The target is a tubulin/FtsZ GTPase domain-containing protein from Aliarcobacter, possibly a single domain of it: MKKITIVGLGNMGLNFINSVNKDFKKNISDIEINSLLLIPKELDKDFIINNIQKNHQIFVVAGLGGSTSNALIELVDILKRIDINPNVIVLKPFAFEGKEKVELANSVIEKLNDSLNNLKIFDNNDIDSLGDKNLPMKEMFTLMDKNIFEFIIKKASM

The starting design is a minibinder of 73 residues: MRVAGLEREKTGPNTYTFREYPSPDADGFIKEAEVTLDENGRAIYKRAPKDAEGKELTEQEQEDFLIVINHVV

Structure prediction before any mutation:
């Protein structure tokens, strides 16, 4: 049986983990799915080691542009130091969040590309092309999160 | 500026107003909330959010809208 740990970092990560636990994973019976929420402000290396197993495929999910951006770089460094090469999935901020957040997200993506083999980029600005443009925003975000989850399951099954 | 049907406006120090519209091009919003960000960057309603008629959202509607807001703060 394949085993994965989904690490949610920050608010986007928390929302994603909640969707997985309440809904998405209920249809998955052939993969063991663990969840871990990490707080960007203070990453606890001992907590990470005790809750992440090296025999699991590790998927880190984070939104970029805010305070989580630098924490993600630190988290990746921690994992690599304990011989874990994570699959990192990032969500780019909306254009309306401002130029500064967009530029920070792009800077972090550039740095992560230099140090990771497994970076997947989703973009909030694509949210209205996922389905009917008249859907409630809650449903729009659910579709985005479901696409991220489907990527994780597909990658884990390979 | 709106993406999909969500508008965010900074309306004070550490304070944002969110409006949801039925579509990106709609003239009127369907719900509105003012939030502040806590020390972890999570949104807290400054006051009970309301629909376009000024009726307070139900508890479930408030929970759902906060999920949307926290996806983008």
């Amino acid at each position: 049986m394949k085993k994965i740990t989904i690490v949610g970092l920050g608010n986007m990560g928390l929302n994603f983990i909640n969707s997985v636990n309440k809904d998405f994973k209920k249809n998955i019976s052939d993969i063991e799915i663990n969840s871990l929420l990490l707080i960007p402000k203070e990453l606890d290396k001992d907590f990470i080691i005790n809750n992440i197993q090296k025999n699991h495929q590790i998927f880190v999910v984070a939104g970029l542009g805010g305070s989580t951006s630098n924490a993600l770089i630190e988290l990746v460094d921690i994992l690599k130091r304990i011989d874990i090469n994570p699959n990192v999935i990032v969500l780019k901020p909306f254009a309306f969040e401002g130029k500064e957040k967009v530029e920070l997200a792009n800077s972090v993506i550039e740095k992560l590309n230099d140090s990771l083999n497994n970076l997947k980029i989703f973009d909030n600005n694509d949210i209205d092309s996922l389905g009917d443009k008249n859907l409630p925003m809650k449903e729009m975000f659910t579709l985005m999160d479901k696409n991220i989850f489907e990527f994780i399951i597909k990658k884990a099954s390979m | 500026m709106r993406v999909a049907g969500l508008e965010r406006e900074k309306t004070g120090p550490n304070t944002y107003t969110f409006r949801e519209y039925p579509s990106p091009d709609a003239d009127g919003f369907i719900k509105e909330a003012e939030v502040t960000l806590d020390e972890n960057g999570r949104a807290i309603y400054k006051r009970a959010p309301k629909d376009a008629e000024g009726k307070e959202l139900t508890e479930q509607e408030q929970e759902d809208f906060l999920i949307v807001i926290n996806h983008v703060v």

The site has a hydrophobic patch formed by target Phe94, Phe96, Met137 and Phe141, bordered by polar residues including Asn11, Asn15, Glu97, Lys101, Lys138 and Asp145. The binder meets the patch with its N-terminal loop and first strand, and with a helix carrying Val68, His71 and Val72. All structures and effects described here come from computation, and none has been checked in an experiment. Each mutant is made from, and compared with, the best design so far, called the current lead.

What happens with tyrosine in place of the binder's Val72? Binding is predicted to be severely impaired. Valine sits on the helix against target Phe94, whereas the mutant cannot be placed on the target with confidence. The larger ring may not fit, though there are no new contacts to confirm this.

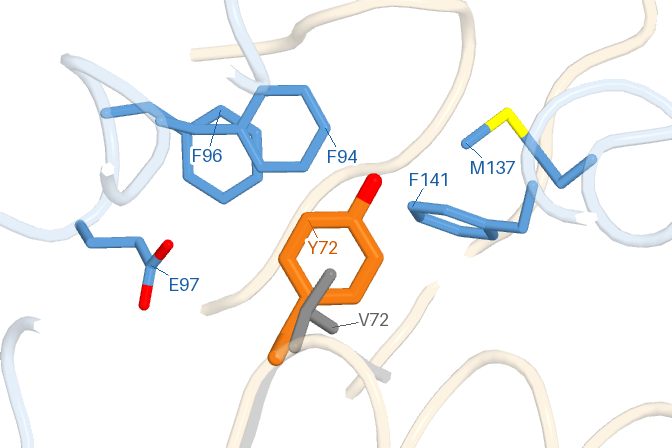
Tyrosine in place of binder Val72 near target Phe94, Phe96 and Phe141, with the old side chain gray, the new one orange and target residues blue. Each close-up shows one of several predicted models, with close polar atoms joined by dashes; a bond that most other predictions lack is treated as absent in the text.

How does asparagine fare in place of Ser23, in a binder loop? It is expected to enhance affinity, and this mutant becomes the current lead. Serine only grazes target Lys133 and Asn134, but asparagine hydrogen-bonds to Asn134, probably because its amide reaches farther. The backbone of binder Asn70 also gains a hydrogen bond to target Asn15.

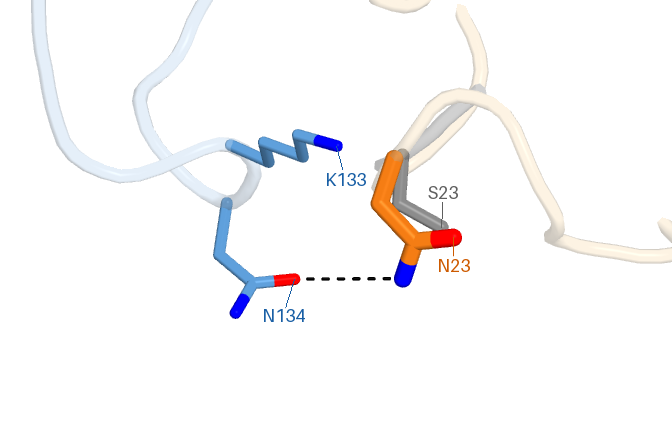
Asparagine in place of binder Ser23, with target Lys133 and Asn134.

What about serine in place of Arg42, on the binder's fourth strand? This replacement is predicted to impair binding. Arginine hydrogen-bonds to target Asn11 and Asn15 and rests against Leu14. Serine keeps only the Asn11 bond, apparently too short for the others, and binder Asn70 loses its bond as well.

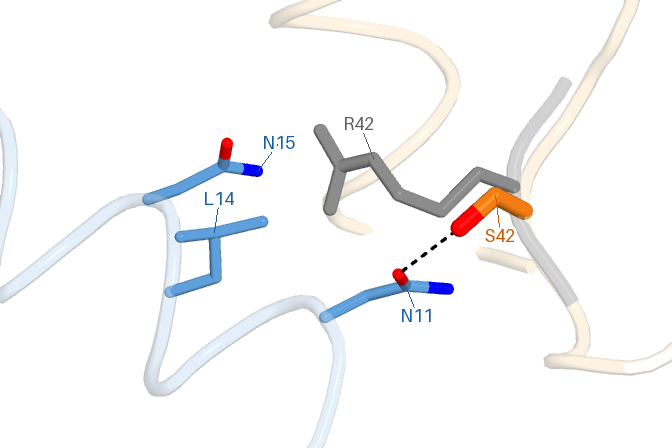
Serine in place of binder Arg42, with target Asn11, Leu14 and Asn15.

What if the binder takes serine in place of both Thr15 and Asn23, plus arginine in place of His71? Predicted affinity stays about the same, so the current lead stands. On the helix, arginine still touches target Phe141 and turns histidine's hydrogen bond with Asp145 into a salt bridge, but gives up target Asn15. Ser23 loses the bond to target Asn134, and position 15 has no lasting contact either way. With other contacts shifting too, gains and losses may cancel.

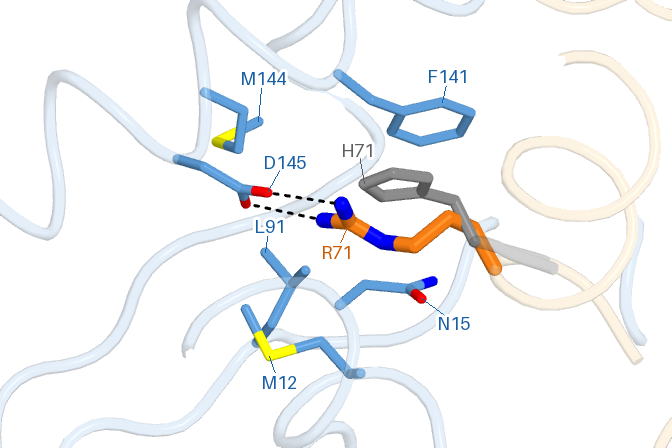
Arginine in place of binder His71, with target Asn15, Phe141 and Asp145.

How does arginine in place of His71 do alongside glutamate in place of Asn40 and isoleucine in place of Val73? Again, little change in affinity is expected, and none is kept. Arg71 forms the same salt bridge, and the Ile73 backbone bonds to target Lys101. Glu40 finds no steady partner, however, and the binder residues around it lose contacts with target Lys41, Asn11 and Leu14.

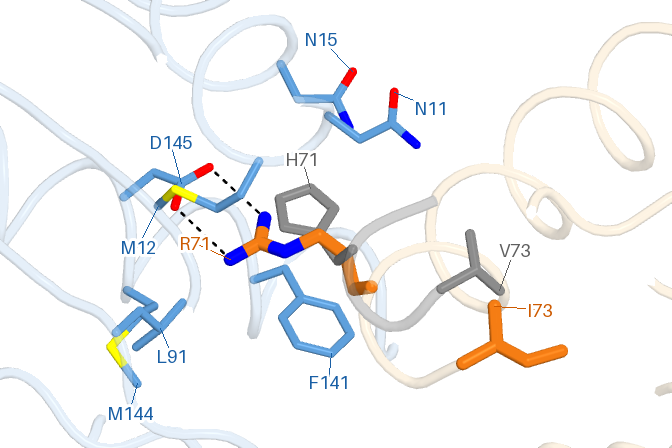
Arginine in place of binder His71 and isoleucine in place of Val73, with target Asn11, Phe141 and Asp145.

What does glycine do in place of Asp64, on the binder's helix? It is expected to reduce affinity. Aspartate lies against target Lys138 and forms a salt bridge with it, while glycine hardly reaches it. The lost charge pair is the likely cause, and glycine may also loosen the helix.

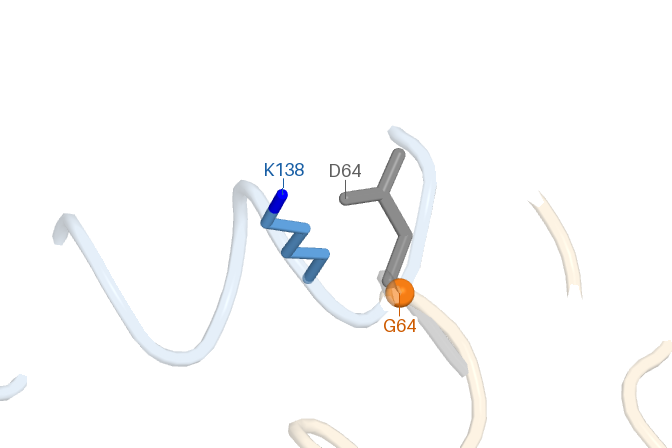
Glycine in place of binder Asp64, with target Lys138.

And histidine in place of the binder's Asn23? The prediction is impaired binding. Like serine before it, histidine merely brushes target Lys133 and Asn134, without the hydrogen bond. This suggests that the geometry of the amide matters as well as its reach.

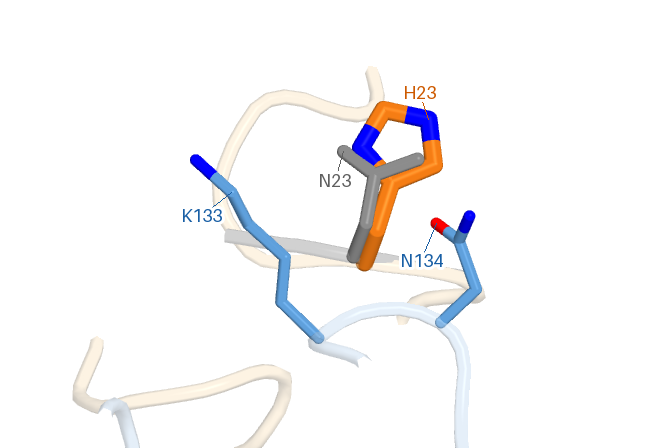
Histidine in place of binder Asn23, with target Lys133 and Asn134.

What follows from tyrosine in place of Ala4, in the binder's N-terminal loop? Affinity is expected to fall sharply. Alanine touches only target Met137, and tyrosine adds Phe94, Ile127, Asp128 and a hydrogen bond to the Asn125 backbone. Yet binder Asn70 and His71 lose their bonds to target Asn15 and Asp145. Making room for the ring may disturb the rest of the interface, despite the added local contacts.

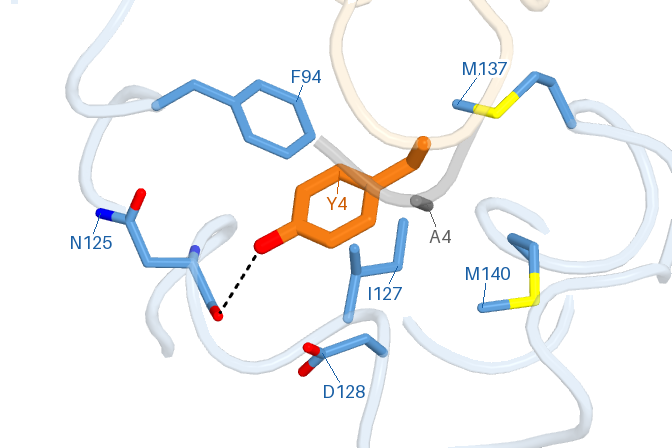
Tyrosine in place of binder Ala4, with target Phe94, Asn125, Ile127, Asp128 and Met137.

What, then, of isoleucine in place of Ala4? This mutant is predicted to improve binding and becomes the current lead. Isoleucine keeps target Met137 and reaches Phe94 and Phe96, although binder Val3 leaves Phe94 and Asn70 loses its bond. A medium-sized aliphatic side chain plausibly suits this hydrophobic surface better than a long phenol.

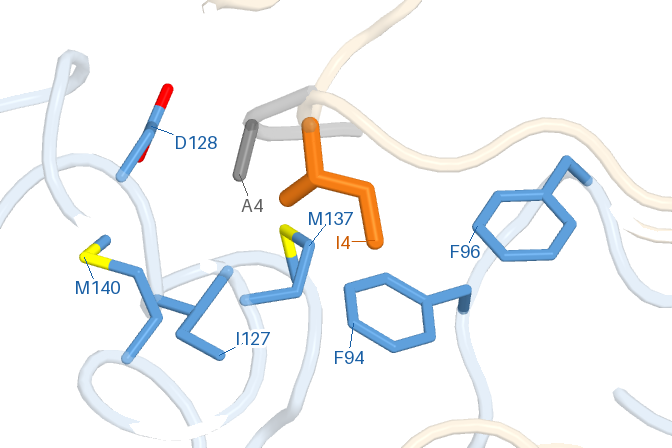
Isoleucine in place of binder Ala4, with target Phe94, Phe96 and Met137.

How does the binder respond to glutamine in place of Arg42? The replacement is expected to reduce affinity. Glutamine preserves the hydrogen bond to target Asn11 but not the packing against Leu14, so arginine's length seems to help in this design.

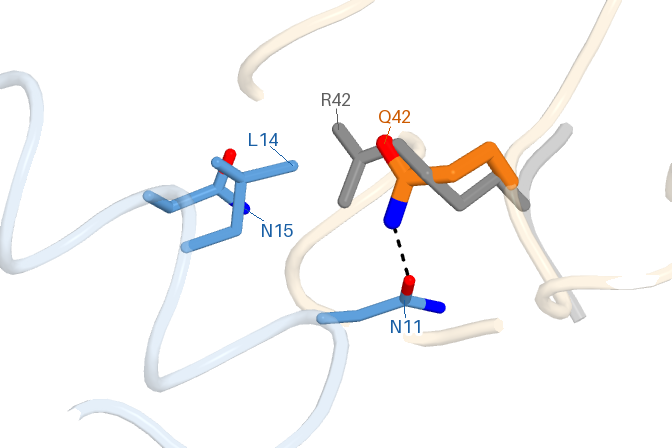
Glutamine in place of binder Arg42, with target Asn11, Leu14 and Asn15.

What comes of combining tyrosine in place of Ile4, proline in place of Gly5 and isoleucine in place of Leu6? Together they are predicted to impair binding greatly. Tyr4 trades target Met137 for Ile127 and a bond to Asn125, Pro5 settles on target Met137, and Ile6 adds target Phe96. Meanwhile binder Asn23 loses its hold on target Asn134. This resembles the earlier Tyr4 mutant, but no single replacement can be blamed.

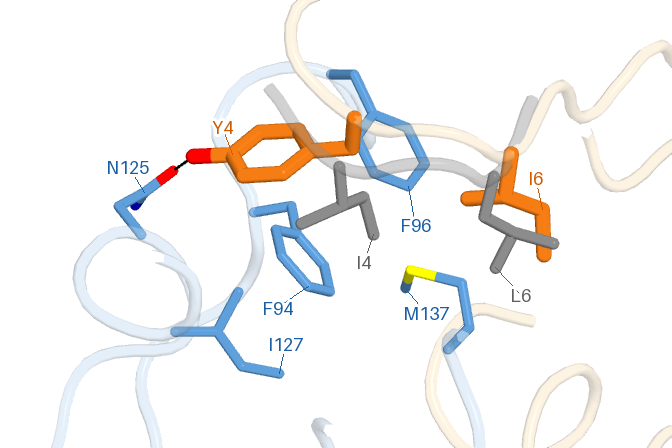
Tyrosine in place of binder Ile4 and isoleucine in place of Leu6, with target Phe94, Phe96, Asn125 and Met137.

What about lysine in place of Arg8, glutamine in place of Asp64 and methionine in place of Val72? A large loss of affinity is expected. In the current lead, Arg8 and Asp64 form salt bridges with target Glu97 and Lys138, and Val72 meets target Phe94. The mutant has no reliable bound arrangement, so contacts cannot tell us which replacement matters most.

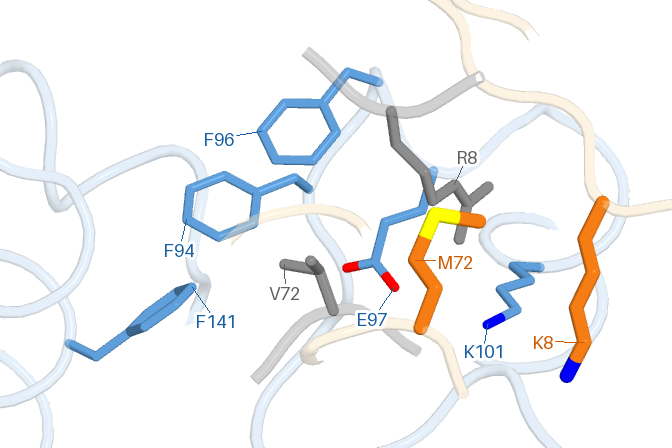
Methionine in place of binder Val72 and lysine in place of Arg8, with target Phe94, Glu97 and Lys101.

What happens with alanine in place of Ile4, methionine in place of Arg8 and valine in place of Ile44? Binding is predicted to improve greatly, and all three pass into the current lead. On the first strand, Met8 gives up arginine's salt bridge and hydrogen bond to target Glu97, but lies against Phe96 and Glu97 and removes a positive charge near target Lys101. Ala4 touches target Asp128 and Met137, while binder Met1 gains target Ala95 and binder Val3 gains target Phe94 and Asn125. Position 44 has no steady contact before or after. Less repulsion and a better-seated loop are plausible explanations, though the effects cannot be separated.

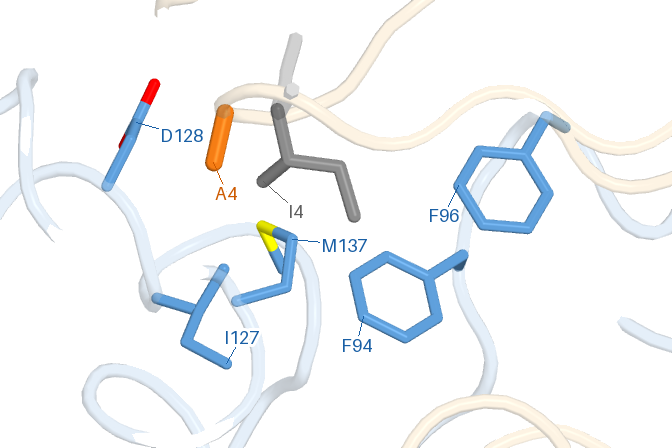
Alanine in place of binder Ile4, with target Phe94, Phe96, Asp128 and Met137.

How does phenylalanine fare in place of Leu6, on the binder's first strand? It is expected to reduce affinity substantially. Leucine now spans target Phe96, Met137 and Phe141, whereas phenylalanine retains only Met137, and binder Val3 loses target Asn125. The rigid ring probably cannot settle where the branched chain does.

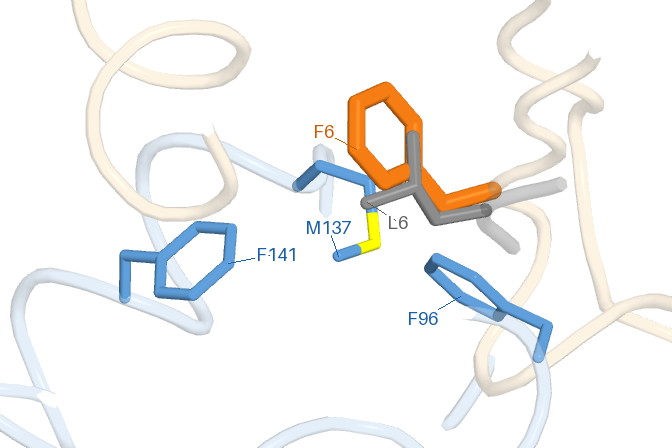
Phenylalanine in place of binder Leu6, with target Phe96, Met137 and Phe141.

What does isoleucine do in place of Val68, on the binder's helix? Predicted binding is much weaker. Both side chains touch target Met137, Lys138 and Phe141, and the mutant even gains contacts elsewhere, so the contacts do not explain the result. There may be no room for the extra carbon.

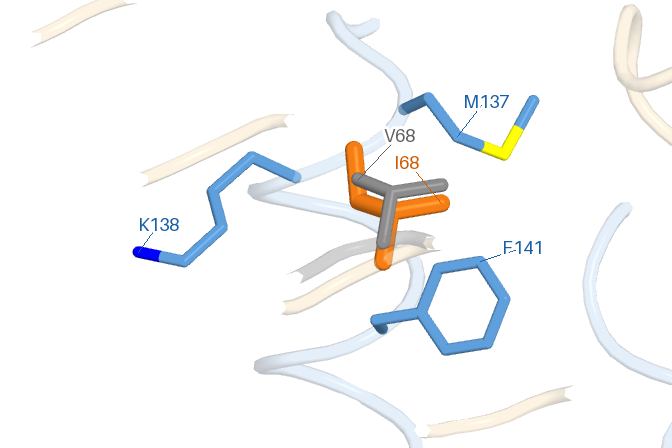
Isoleucine in place of binder Val68, with target Met137, Lys138 and Phe141.

And leucine in place of the binder's Met8? This is predicted to impair binding. Leucine still meets target Phe96 and Glu97, but binder Leu6 loses target Phe141. Methionine's flexible, unbranched chain may let its neighbor sit better.

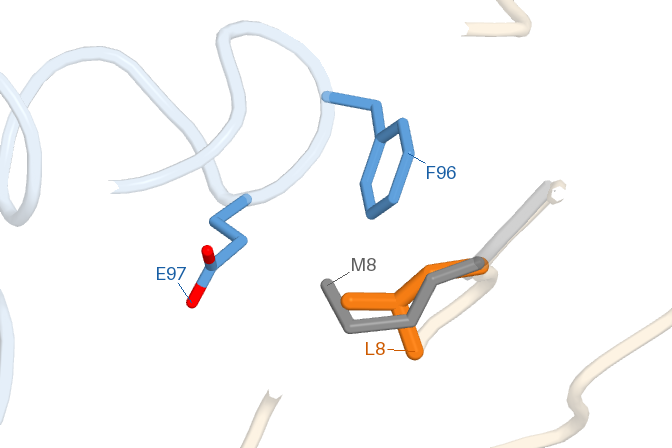
Leucine in place of binder Met8, with target Phe96 and Glu97.

What does glutamine in place of Arg42 do in the current lead, which now carries Met8? Affinity is expected to be essentially unchanged, and arginine stays. Arginine bonds to target Asn11 and leans on Leu14, while glutamine only skims both. Since the same replacement is unfavorable in an earlier design, the value of these contacts seems to depend on the rest of the interface.

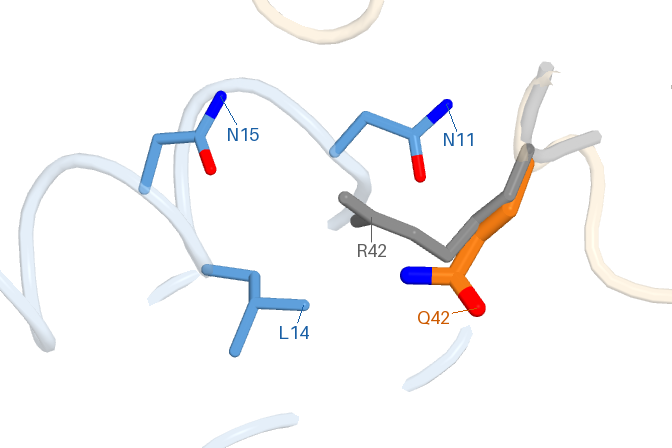
Glutamine in place of binder Arg42, with target Asn11, Leu14 and Asn15.

What about aspartate in place of Glu39, in a binder loop? No appreciable change in binding is predicted, and glutamate is retained. Either acid makes only glancing contact with target Lys41, so shortening the chain presumably disturbs little.

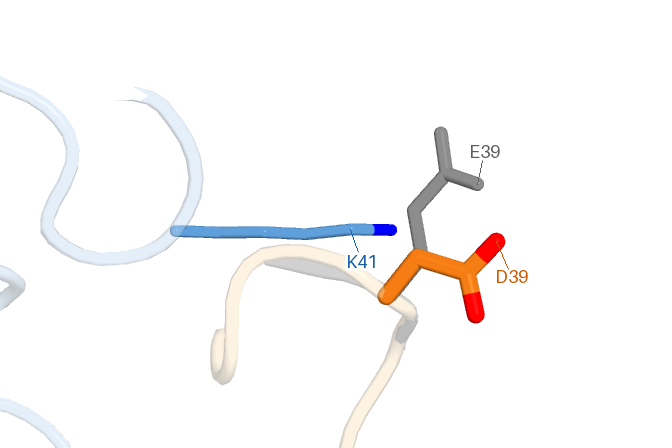
Aspartate in place of binder Glu39, with target Lys41.

The best design overall has methionine in place of Arg8, asparagine in place of Ser23 and valine in place of Ile44. Its interface is modelled with confidence, and it is predicted to bind far better than the starting design.

Its sequence is: MRVAGLEMEKTGPNTYTFREYPNPDADGFIKEAEVTLDENGRAVYKRAPKDAEGKELTEQEQEDFLIVINHVV

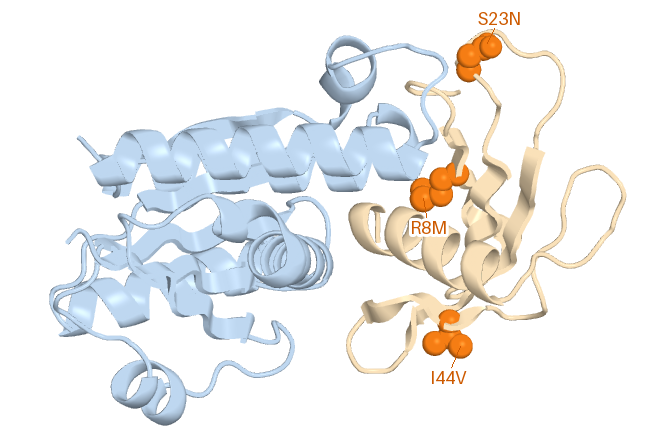
The whole final complex, with the target pale blue, the binder pale orange and the side chains that differ from the start as orange spheres.

So what does this target want from a binder? The predictions favor closely fitted, nonaromatic side chains over target Phe94, Phe96, Met137 and Phe141: leucine at binder position 6, methionine at 8, and valine at 68 and 72. At position 4, isoleucine beats alanine as a single replacement, although the best design carries alanine. Around this core, they favor binder Asn23 for its hydrogen bond to target Asn134, and binder Asp64 for its salt bridge with target Lys138. Binder Arg42 helps in some settings, and position 71 reaches target Phe141 and Asp145 as either histidine or arginine.

The predictions argue against aromatic rings at binder positions 4, 6 and 72, against even slightly more bulk at 68, and against giving up the polar contacts at 23 and 64. On this surface, they appear to reward a side chain that leaves its neighbors well seated over one that simply touches more of the target.